Biochemist: What surface does the binder cover on this endopeptidase from Alcaligenaceae? Here are the starting sequences.

Target: MTSGHDPLDLLGQERTEAEKAEEERLAREREKSDLCVVMGSKEGRRVVWRLLEQAGIHRISFVPGDPLATAFNEGQRNLGLKLQADVEAASQKRFIDMMREAQEQKERDEQRNADRRNRSAE

Binder: DFFSRFLDRFKDIFEDLKDIVDTDKFSSKVLKLLAKWLFSQLLSFLDFLEQSDSDPEEIEEADDLLDEVEDLKDSLS

In silico complex, binder last:
Amino acid sequence: MTSGHDPLDLLGQERTEAEKAEEERLAREREKSDLCVVMGSKEGRRVVWRLLEQAGIHRISFVPGDPLATAFNEGQRNLGLKLQADVEAASQKRFIDMMREAQEQKERDEQRNADRRNRSAE
Amino acid sequence: DFFSRFLDRFKDIFEDLKDIVDTDKFSSKVLKLLAKWLFSQLLSFLDFLEQSDSDPEEIEEADDLLDEVEDLKDSLS
């Protein structure tokens, strides 16, 4: 016997799984849009790059003989990889711009240091 | 020492973020998003310091920085 039709439960005070999923989708879309804005300027790209560097996305997590430090490094790297993935999803072009700018700055810094050493040696 | 230098790098990122706030190039919402990412990484570091029986002074310093980041986030609304 089917009974227990309560239309007021359908109008009730509890959110549905569909409503929760839609709120999460909208929140992700808003965050993606905000990341696009961050990545739209060199200043924003510089901060994002420093966060990725601090997280150690390009370094090995393993610390010989220290499993707690290894786990910490893995956790930091996971946060950095998540940020990188979010930035790539927001704008692959700006992510590539950021990487190029970081490499160009490194090359300029290395050239300046080489020039200073040469002048000091003379 | 590693932990002190690691914390100093967080402080440097926080200074960069504060400098960006002064440029008036980004909305408060966007700056808050950057602060949330910094907060998340710093919180992970604080948790590690607590689990590793680190010097209470280092734990306090990291916690103070985390509070400063949180204060910045709140001031951006």
């Amino acid at each position: 016997m089917t009974s227990g039709h309560d239309p007021l439960d359908l109008l009730g005070q509890e959110r549905t799984e569909a409503e929760k999923a839609e709120e999460e989708r909208l929140a992700r879309e808003r965050e993606k849009s905000d990341l696009c804005v961050v990545m739209g300027s060199k200043e924003g790209r510089r901060v994002v790059w420093r966060l990725l560097e601090q997280a150690g996305i390009h370094r090995i997590s393993f610390v010989p003989g220290d499993p707690l430090a290894t786990a910490f490094n893995e956790g930091q790297r996971n946060l950095g990889l998540k940020l990188q993935a979010d930035v790539e999803a927001a704008s692959q072009k700006r992510f590539i711009d950021m990487m190029r700018e970081a490499q160009e700055q490194k090359e300029r810094d290395e050239q300046r240091n080489a020039d200073r050493r040469n002048r000091s040696a003379e | 020492d590693f932990f002190s230098r690691f914390l100093d790098r967080f402080k440097d990122i926080f200074e960069d973020l504060k400098d960006i706030v002064d440029t008036d190039k980004f909305s408060s919402k966007v700056l808050k998003l950057l602060a949330k990412w910094l907060f998340s990484q710093l919180l992970s570091f604080l948790d590690f310091l607590e689990q590793s029986d680190s010097d209470p002074e280092e734990i306090e310093e990291a916690d103070d920085l985390l509070d400063e980041v949180e204060d910045l986030k709140d001031s951006l609304s």

Structural biologist: A mostly helical face. The target's Val37, Val38, Val47, Leu51, Leu68, Phe72 and Leu79 offer nonpolar surface, with Asp34, Glu43, Arg50, Gln54 and Gln76 as polar neighbours. The 77-residue binder meets it with two helices and the loop between them. The structures and outcomes are all model-based predictions, untested by experiment.

Biochemist: Each mutant is built on the incumbent, the best binder so far, and compared with it. What does Leu33→Lys/Ser52→Asn do to predicted binding?

Structural biologist: Decline, and a steep one. Leu33, on the second helix, rests against the target's Glu31, Asp34 and Leu35, while Ser52 only grazes its Leu68. Lysine might seem suited to those acids, but the mutant cannot be placed reliably, so the cause is unclear.

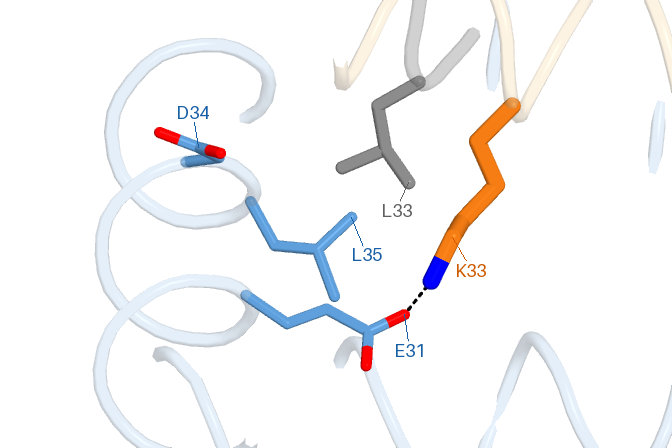
Leu33→Lys beside the target's Glu31, Asp34 and Leu35, with the old side chain gray, the new one orange and target residues blue. Here and below, any dashes link polar atoms that lie close in one sampled model; the text goes by what most predictions agree on, which may be fewer bonds.

Biochemist: What verdict would you give Phe6→Leu/Lys25→Ser/Ser52→Gly?

Structural biologist: Unfavourable; predicted binding falls sharply. Phe6, on the first helix, lies against the target's Gln54 and Phe72, and Lys25, in the loop, forms a salt bridge with its Glu43. Giving up both a ring and a charge could be costly, though no dependable pose emerges to confirm it.

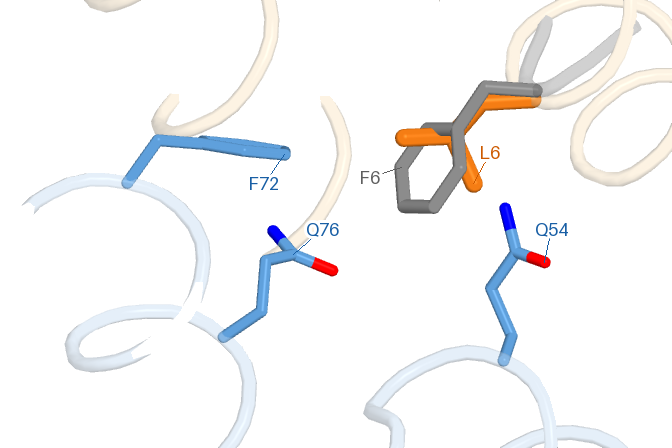
Phe6→Leu, laid onto the earlier design's pose, near the target's Gln54, Phe72 and Gln76.

Biochemist: Is Trp37→Ala/Ser40→Gln worth pursuing?

Structural biologist: Yes, it is predicted to bind far better and becomes the incumbent. Trp37 leans on the target's Lys82 and Leu83, whereas alanine just brushes its Leu51. Gln40 reaches properly onto target Leu79, which serine hardly meets, and the binder's Asp12 gains a salt bridge to Arg50. Shedding the bulky indole may let the helix settle, but the longer glutamine could matter as much.

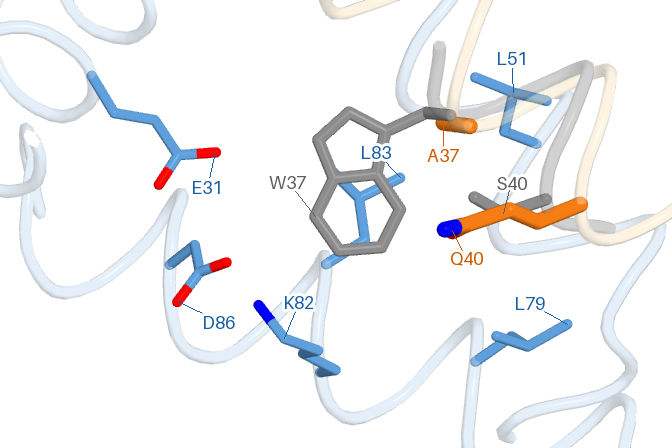
Trp37→Ala/Ser40→Gln, with target residues including Leu51, Leu79, Lys82 and Leu83.

Biochemist: Would Ile13→Leu/Gln40→Asn/Ser52→Asn be preferred over that incumbent?

Structural biologist: No, the incumbent is expected to bind far better. Ile13 nestles against the target's Arg50, Leu51 and Gln54. Leucine branches differently, and the shorter Asn40 might fall short of target Leu79. Those are guesses, since the mutant's position is uncertain.

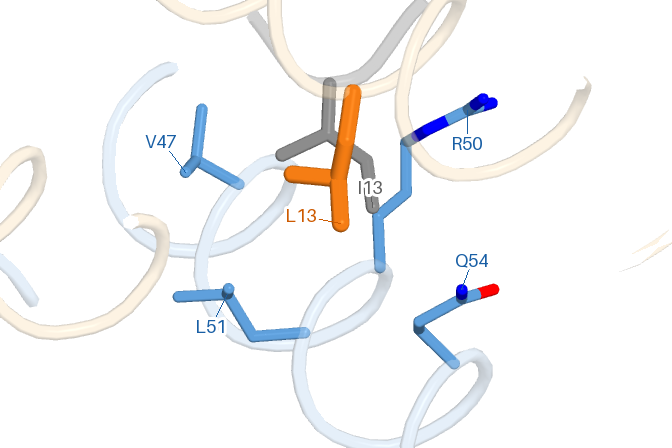
Ile13→Leu among the target's Val47, Arg50, Leu51 and Gln54.

Biochemist: Does Phe10→Ile/Phe26→Tyr/Leu33→Met represent an improvement?

Structural biologist: No, a large predicted regression. Ile10 keeps phenylalanine's contact with the target's Gln54. In the loop, Tyr26 trades nonpolar contact with target Val37 for hydrogen bonds to Ser41 and Glu43. Met33 touches target Asp34 as well as Leu35, while the binder's Gln41 loses Leu79. These mixed changes do not readily explain so large a drop.

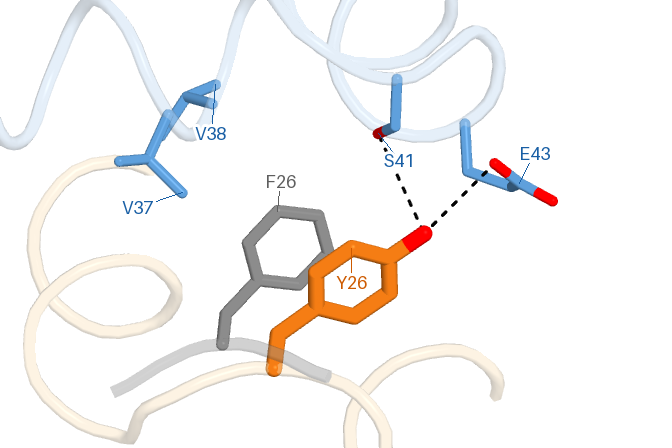
Phe26→Tyr beside the target's Val37, Val38, Ser41 and Glu43.

Biochemist: Following Arg9→Gln/Ile13→Met/Gln41→Leu, how does the binder compare?

Structural biologist: It binds far worse in the model. The incumbent's Arg9 hydrogen-bonds to the target's Gln54, with Ile13 alongside. Its Gln41 hydrogen-bonds to the backbone of target Leu51, which a leucine side chain cannot do. With no trustworthy placement, I cannot apportion the loss.

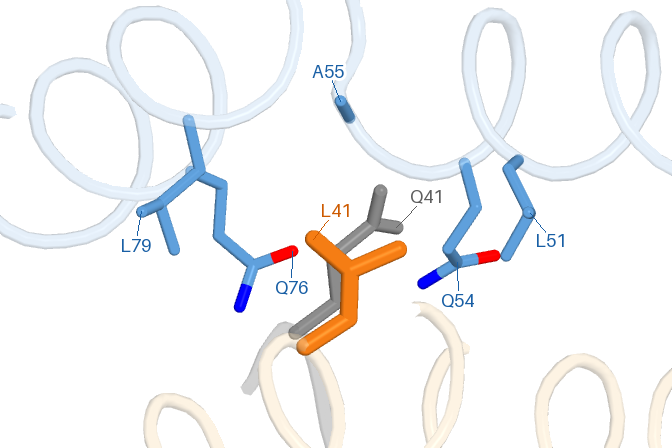
Gln41→Leu near the target's Leu51, Gln76 and Leu79.

Biochemist: A verdict on the predicted effect of Ile13→Val/Leu34→Tyr/Ser52→Asn?

Structural biologist: Decline, by a wide margin. Leu34, on the second helix, sits against the target's Val38 and Val47. Tyrosine may crowd that spot, while valine shortens the side chain facing target Leu51. No clear binding mode is found to check either idea.

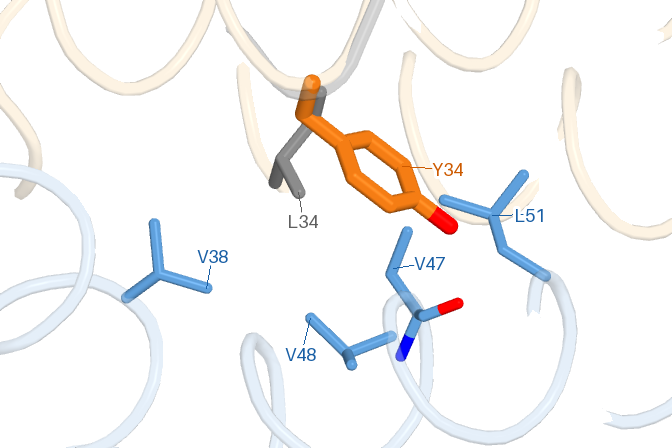
Leu34→Tyr, laid onto the earlier design's pose, by the target's Val38, Val47, Val48 and Leu51.

Biochemist: And your verdict on Phe10→Met/Leu34→Phe?

Structural biologist: Unfavourable; computed binding drops heavily, again without a reliable pose. Methionine replaces the ring lying on the target's Gln54. Phenylalanine faces its Val38 and Val47 without tyrosine's hydroxyl, so if position 34 is responsible, bulk is a likelier problem than polarity.

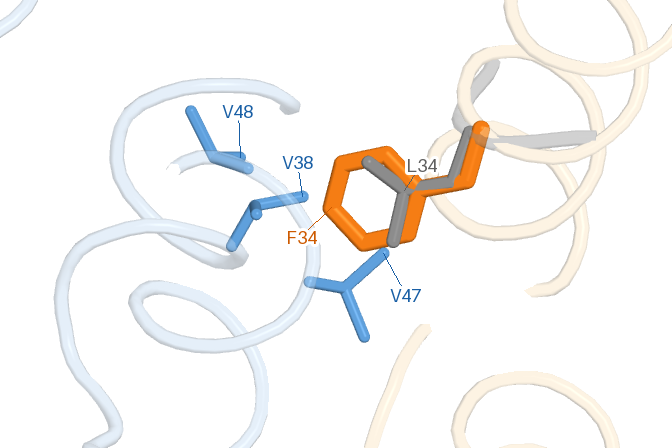
Leu34→Phe, laid onto the earlier design's pose, by the target's Val38, Val47 and Val48.

Biochemist: Is Asp16→Ala/Lys25→Glu worth taking further?

Structural biologist: No, it is predicted to bind far worse. Asp16 forms salt bridges with the target's Arg46 and Arg50; alanine forms none, and the binder's Asp12 loses its bridge too. Glu25 turns an attraction to target Glu43 into a repulsion. Both substitutions spoil charge matching, which plausibly explains the result.

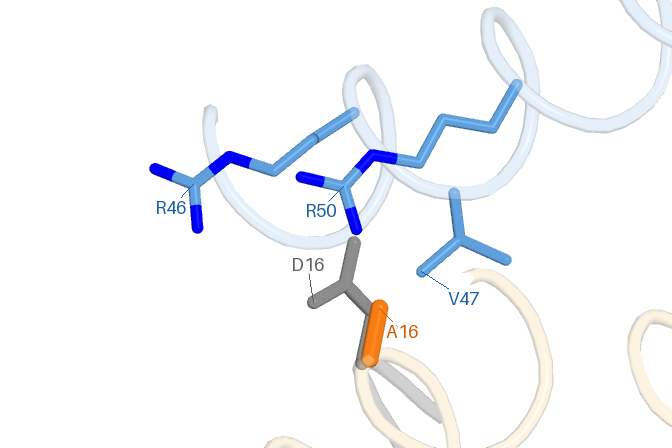
Asp16→Ala facing the target's Arg46, Val47 and Arg50.

Biochemist: Would you prefer Phe10→Tyr/Asp16→Asn to the incumbent?

Structural biologist: No, the predictions strongly favour the incumbent. Tyr10 stays on the target's Gln54 and adds a hydrogen bond to its Gln76, but the neutral Asn16 forfeits the arginine salt bridges. The binder's Arg9 also loses its hydrogen bond, and Phe26 leaves target Val37. Both replacements of Asp16 suggest that its charge matters, though neither comes alone.

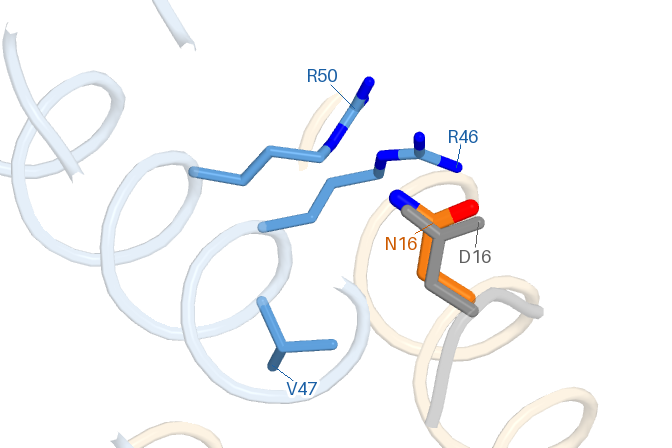
Asp16→Asn facing the target's Arg46, Val47 and Arg50.

Biochemist: Is Phe6→Leu/Phe10→Thr/Phe26→Leu an improvement?

Structural biologist: No, a severe predicted regression. It strips aromatic rings from beside the target's Gln54 and Phe72, and from the loop over its Val37. Smaller side chains probably cover less surface, but the modelled arrangement is too doubtful to say.

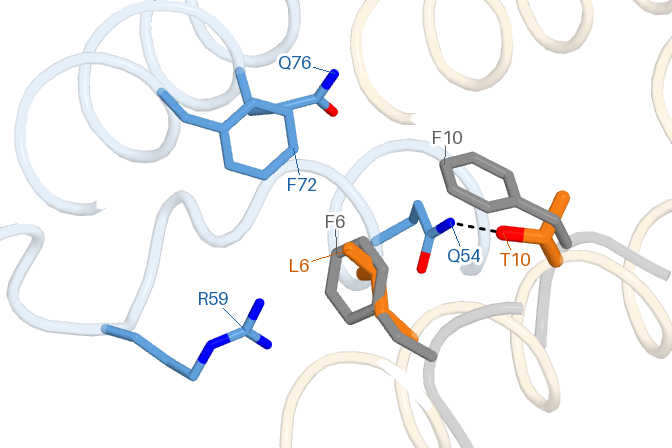
Phe6→Leu/Phe10→Thr near the target's Gln54, Arg59, Phe72 and Gln76.

Biochemist: How does the binder compare after Phe10→Ser/Phe26→Ile/Gln41→Thr?

Structural biologist: It is expected to bind worse. Ser10 hydrogen-bonds to the target's Gln54 in place of the ring contact, and Ile26 only skims its Val37. Thr41 keeps a backbone-mediated hydrogen bond with target Gln76 but loses Leu51 and Leu79. The binder's Asp12 salt bridge and Gln40 contact also disappear, suggesting a looser fit overall.

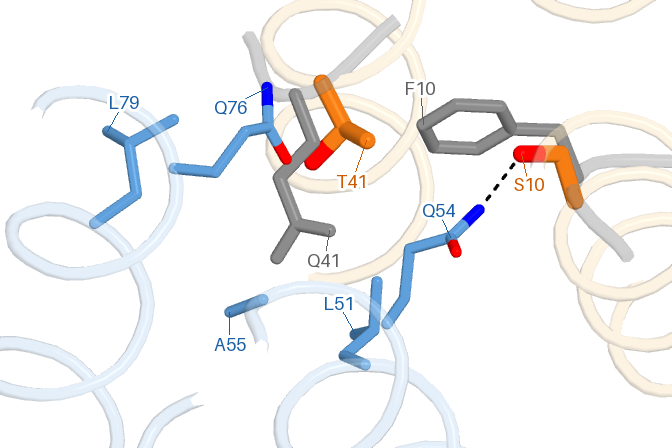
Gln41→Thr/Phe10→Ser near the target's Leu51, Gln54, Gln76 and Leu79.

Biochemist: Sum up Arg9→Gln/Leu34→Phe/Leu38→Gln.

Structural biologist: Decline, predicted to be large. Besides altering the partner of target Gln54 and enlarging position 34, it puts a polar amide where the binder's Leu38 meets the target's Leu51. Burying that amide could be costly, although no credible pose shows where it goes.

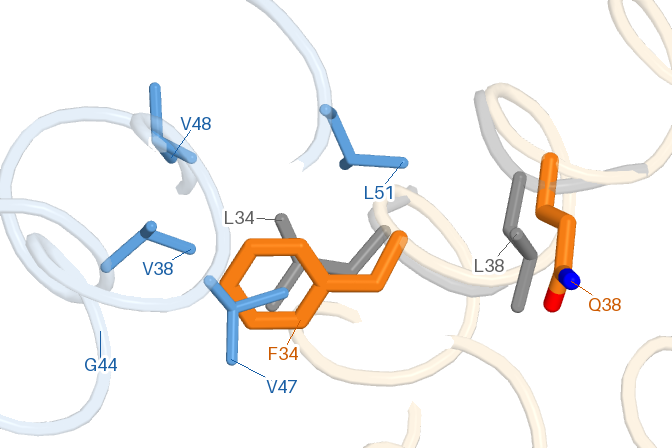
Leu34→Phe/Leu38→Gln by the target's Val38, Val47, Val48 and Leu51.

Biochemist: What is the verdict on Leu34→Phe/Phe48→Tyr?

Structural biologist: Unfavourable; modelled binding goes far down. Phe34 retains the target's Val38 and Val47 and also reaches Gly44 and Val48. Tyr48 meets target Leu68, Ala69 and Phe72, just as phenylalanine does. The contacts alone do not explain the drop; crowding at 34 or a hydroxyl against nonpolar surface at 48 might.

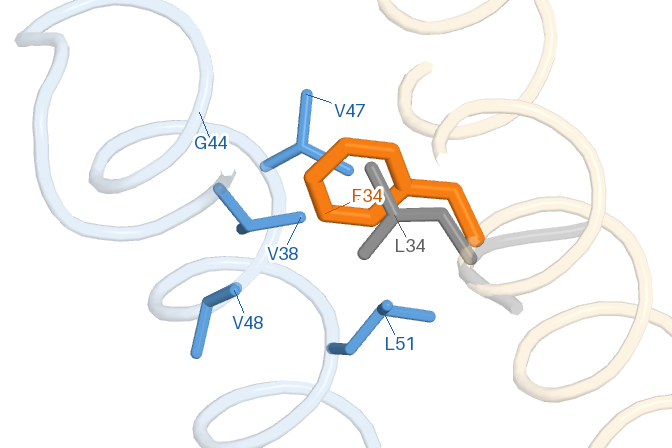
Leu34→Phe against the target's Val38, Gly44, Val47 and Val48.

Biochemist: Does Phe6→Leu/Leu34→Tyr merit pursuit?

Structural biologist: No, predicted binding is much weaker, with no convincing placement. It removes the ring beside the target's Phe72 and adds one beside its Val38 and Val47. Both substitutions keep appearing in poor mutants, but never alone.

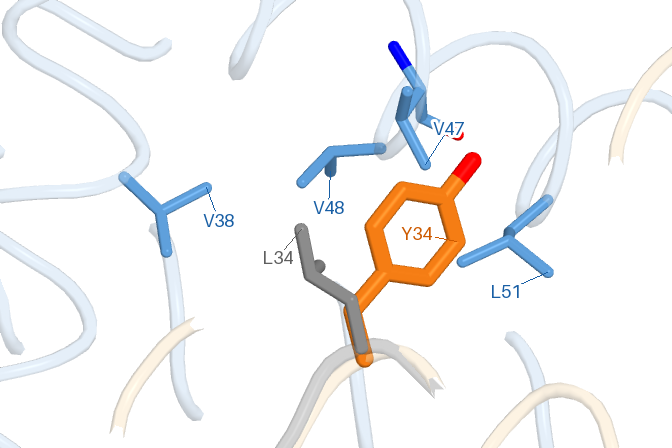
Leu34→Tyr, laid onto the earlier design's pose, by the target's Val38, Val47, Val48 and Leu51.

Biochemist: Would Arg9→Ser/Gln41→Trp be preferred for engaging the target?

Structural biologist: No, the incumbent is computed to bind far better. Serine may be too short to reach the target's Gln54, and tryptophan too large for glutamine's place between its Leu51 and Leu79. The pose is unresolved, so both remain inferences.

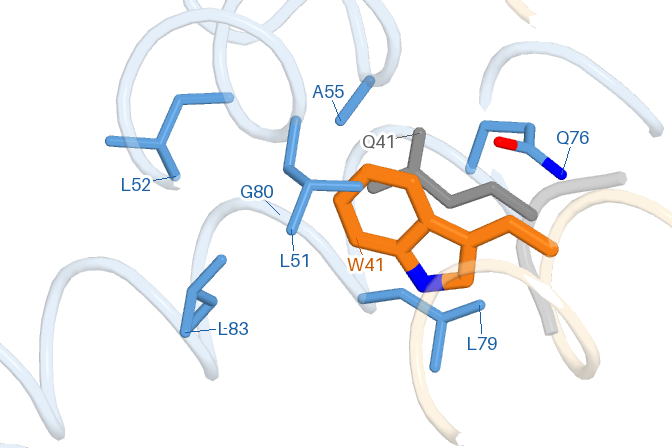
Gln41→Trp among target residues including Leu51, Ala55, Gln76 and Leu79.

Biochemist: Does Lys29→Ser/Val30→Ala/Ser44→Gly improve binding?

Structural biologist: Yes, a predicted improvement, and it becomes the incumbent. Lys29 sits near the target's likewise positive Arg30; serine removes that repulsion and hydrogen-bonds to its Asp34. Ala30 keeps contact with Asp34 but gives up target Val37 and Val38. Gly44 loses serine's hydrogen bond to target Gln76, and the binder's Ile20 leaves Val47. Better polar matching at 29 may outweigh those losses, but the substitutions are not separated.

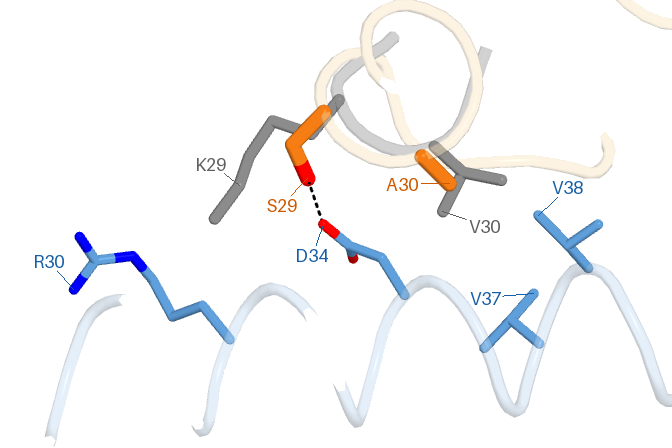
Val30→Ala/Lys29→Ser beside the target's Arg30, Asp34, Val37 and Val38.

Biochemist: Following Asp12→Asn/Leu34→Pro, how does it compare with the new incumbent?

Structural biologist: It is predicted to bind comparably, so the incumbent stays. Asp12 by now only grazes the target's Arg50, as does asparagine. Pro34 keeps target Val38 but loses Val47, and the binder's Ser29 loses its hydrogen bond. Proline usually disrupts helices, yet seems tolerated here, which fits bulk being the trouble with the aromatics.

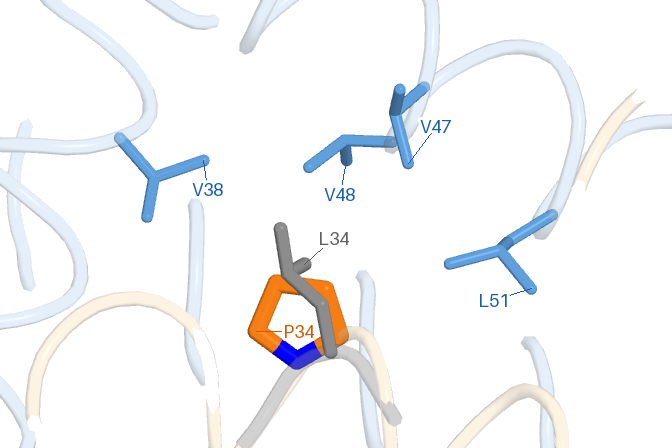
Leu34→Pro by the target's Val38, Val47, Val48 and Leu51.

Biochemist: What predicted change comes from Lys25→Ile/Gln41→Leu?

Structural biologist: None to speak of, and the incumbent stays. Position 25 scarcely meets the target's Glu43 either way. Leu41 gives up the hydrogen bond to target Leu51 but nestles among Leu51, Ala55, Gln76 and Leu79, while the binder's Ile20 regains Val47. Nonpolar contact may repay the lost bond. The earlier loss with Gln41→Leu could therefore reflect its companion substitutions or the different background.

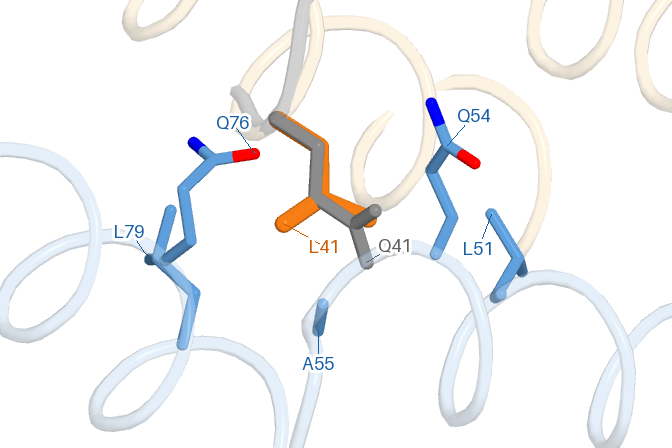
Gln41→Leu among the target's Leu51, Ala55, Gln76 and Leu79.

Biochemist: Which design comes out best overall?

Structural biologist: The one carrying Trp37→Ala/Ser40→Gln and Lys29→Ser/Val30→Ala/Ser44→Gly. It is predicted to bind far better than the start, with a confidently modelled interface.

Its sequence is: DFFSRFLDRFKDIFEDLKDIVDTDKFSSSALKLLAKALFQQLLGFLDFLEQSDSDPEEIEEADDLLDEVEDLKDSLS

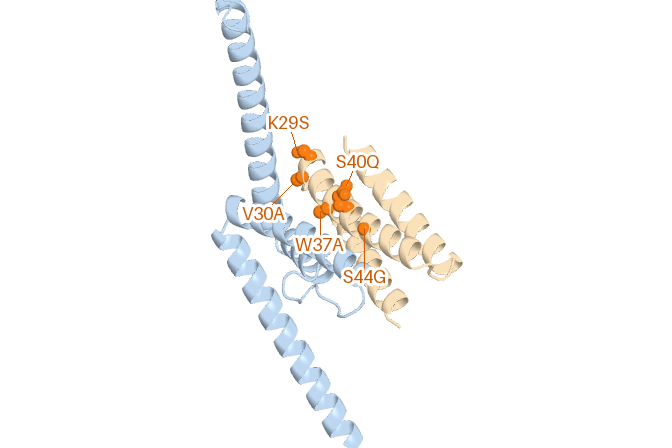
The whole final complex, target pale blue and binder pale orange, with side chains that differ from the start as orange spheres.

Biochemist: So what does this target want from a binder?

Structural biologist: On the first helix, the predictions favour keeping Phe6, Phe10 and Ile13 around the target's Gln54, Arg9 to hydrogen-bond with it, and an acid at 16 facing Arg46 and Arg50. In the loop they favour retaining Phe26. The second helix supplies Leu33, Leu34 and Leu38 for the target's aliphatic surface, and Phe45 and Phe48 for its Phe72. Near target Leu79, Gln40 suits, with glutamine or leucine at 41. Small side chains at 29, 30, 37 and 44 accompany the predicted gains.

Since every mutant combines substitutions, these preferences are inferred. With that caveat, the predictions argue against aromatics at 34, tryptophan at 41, neutralising Asp16, shrinking the first helix's rings, and placing an acid opposite the target's Glu43.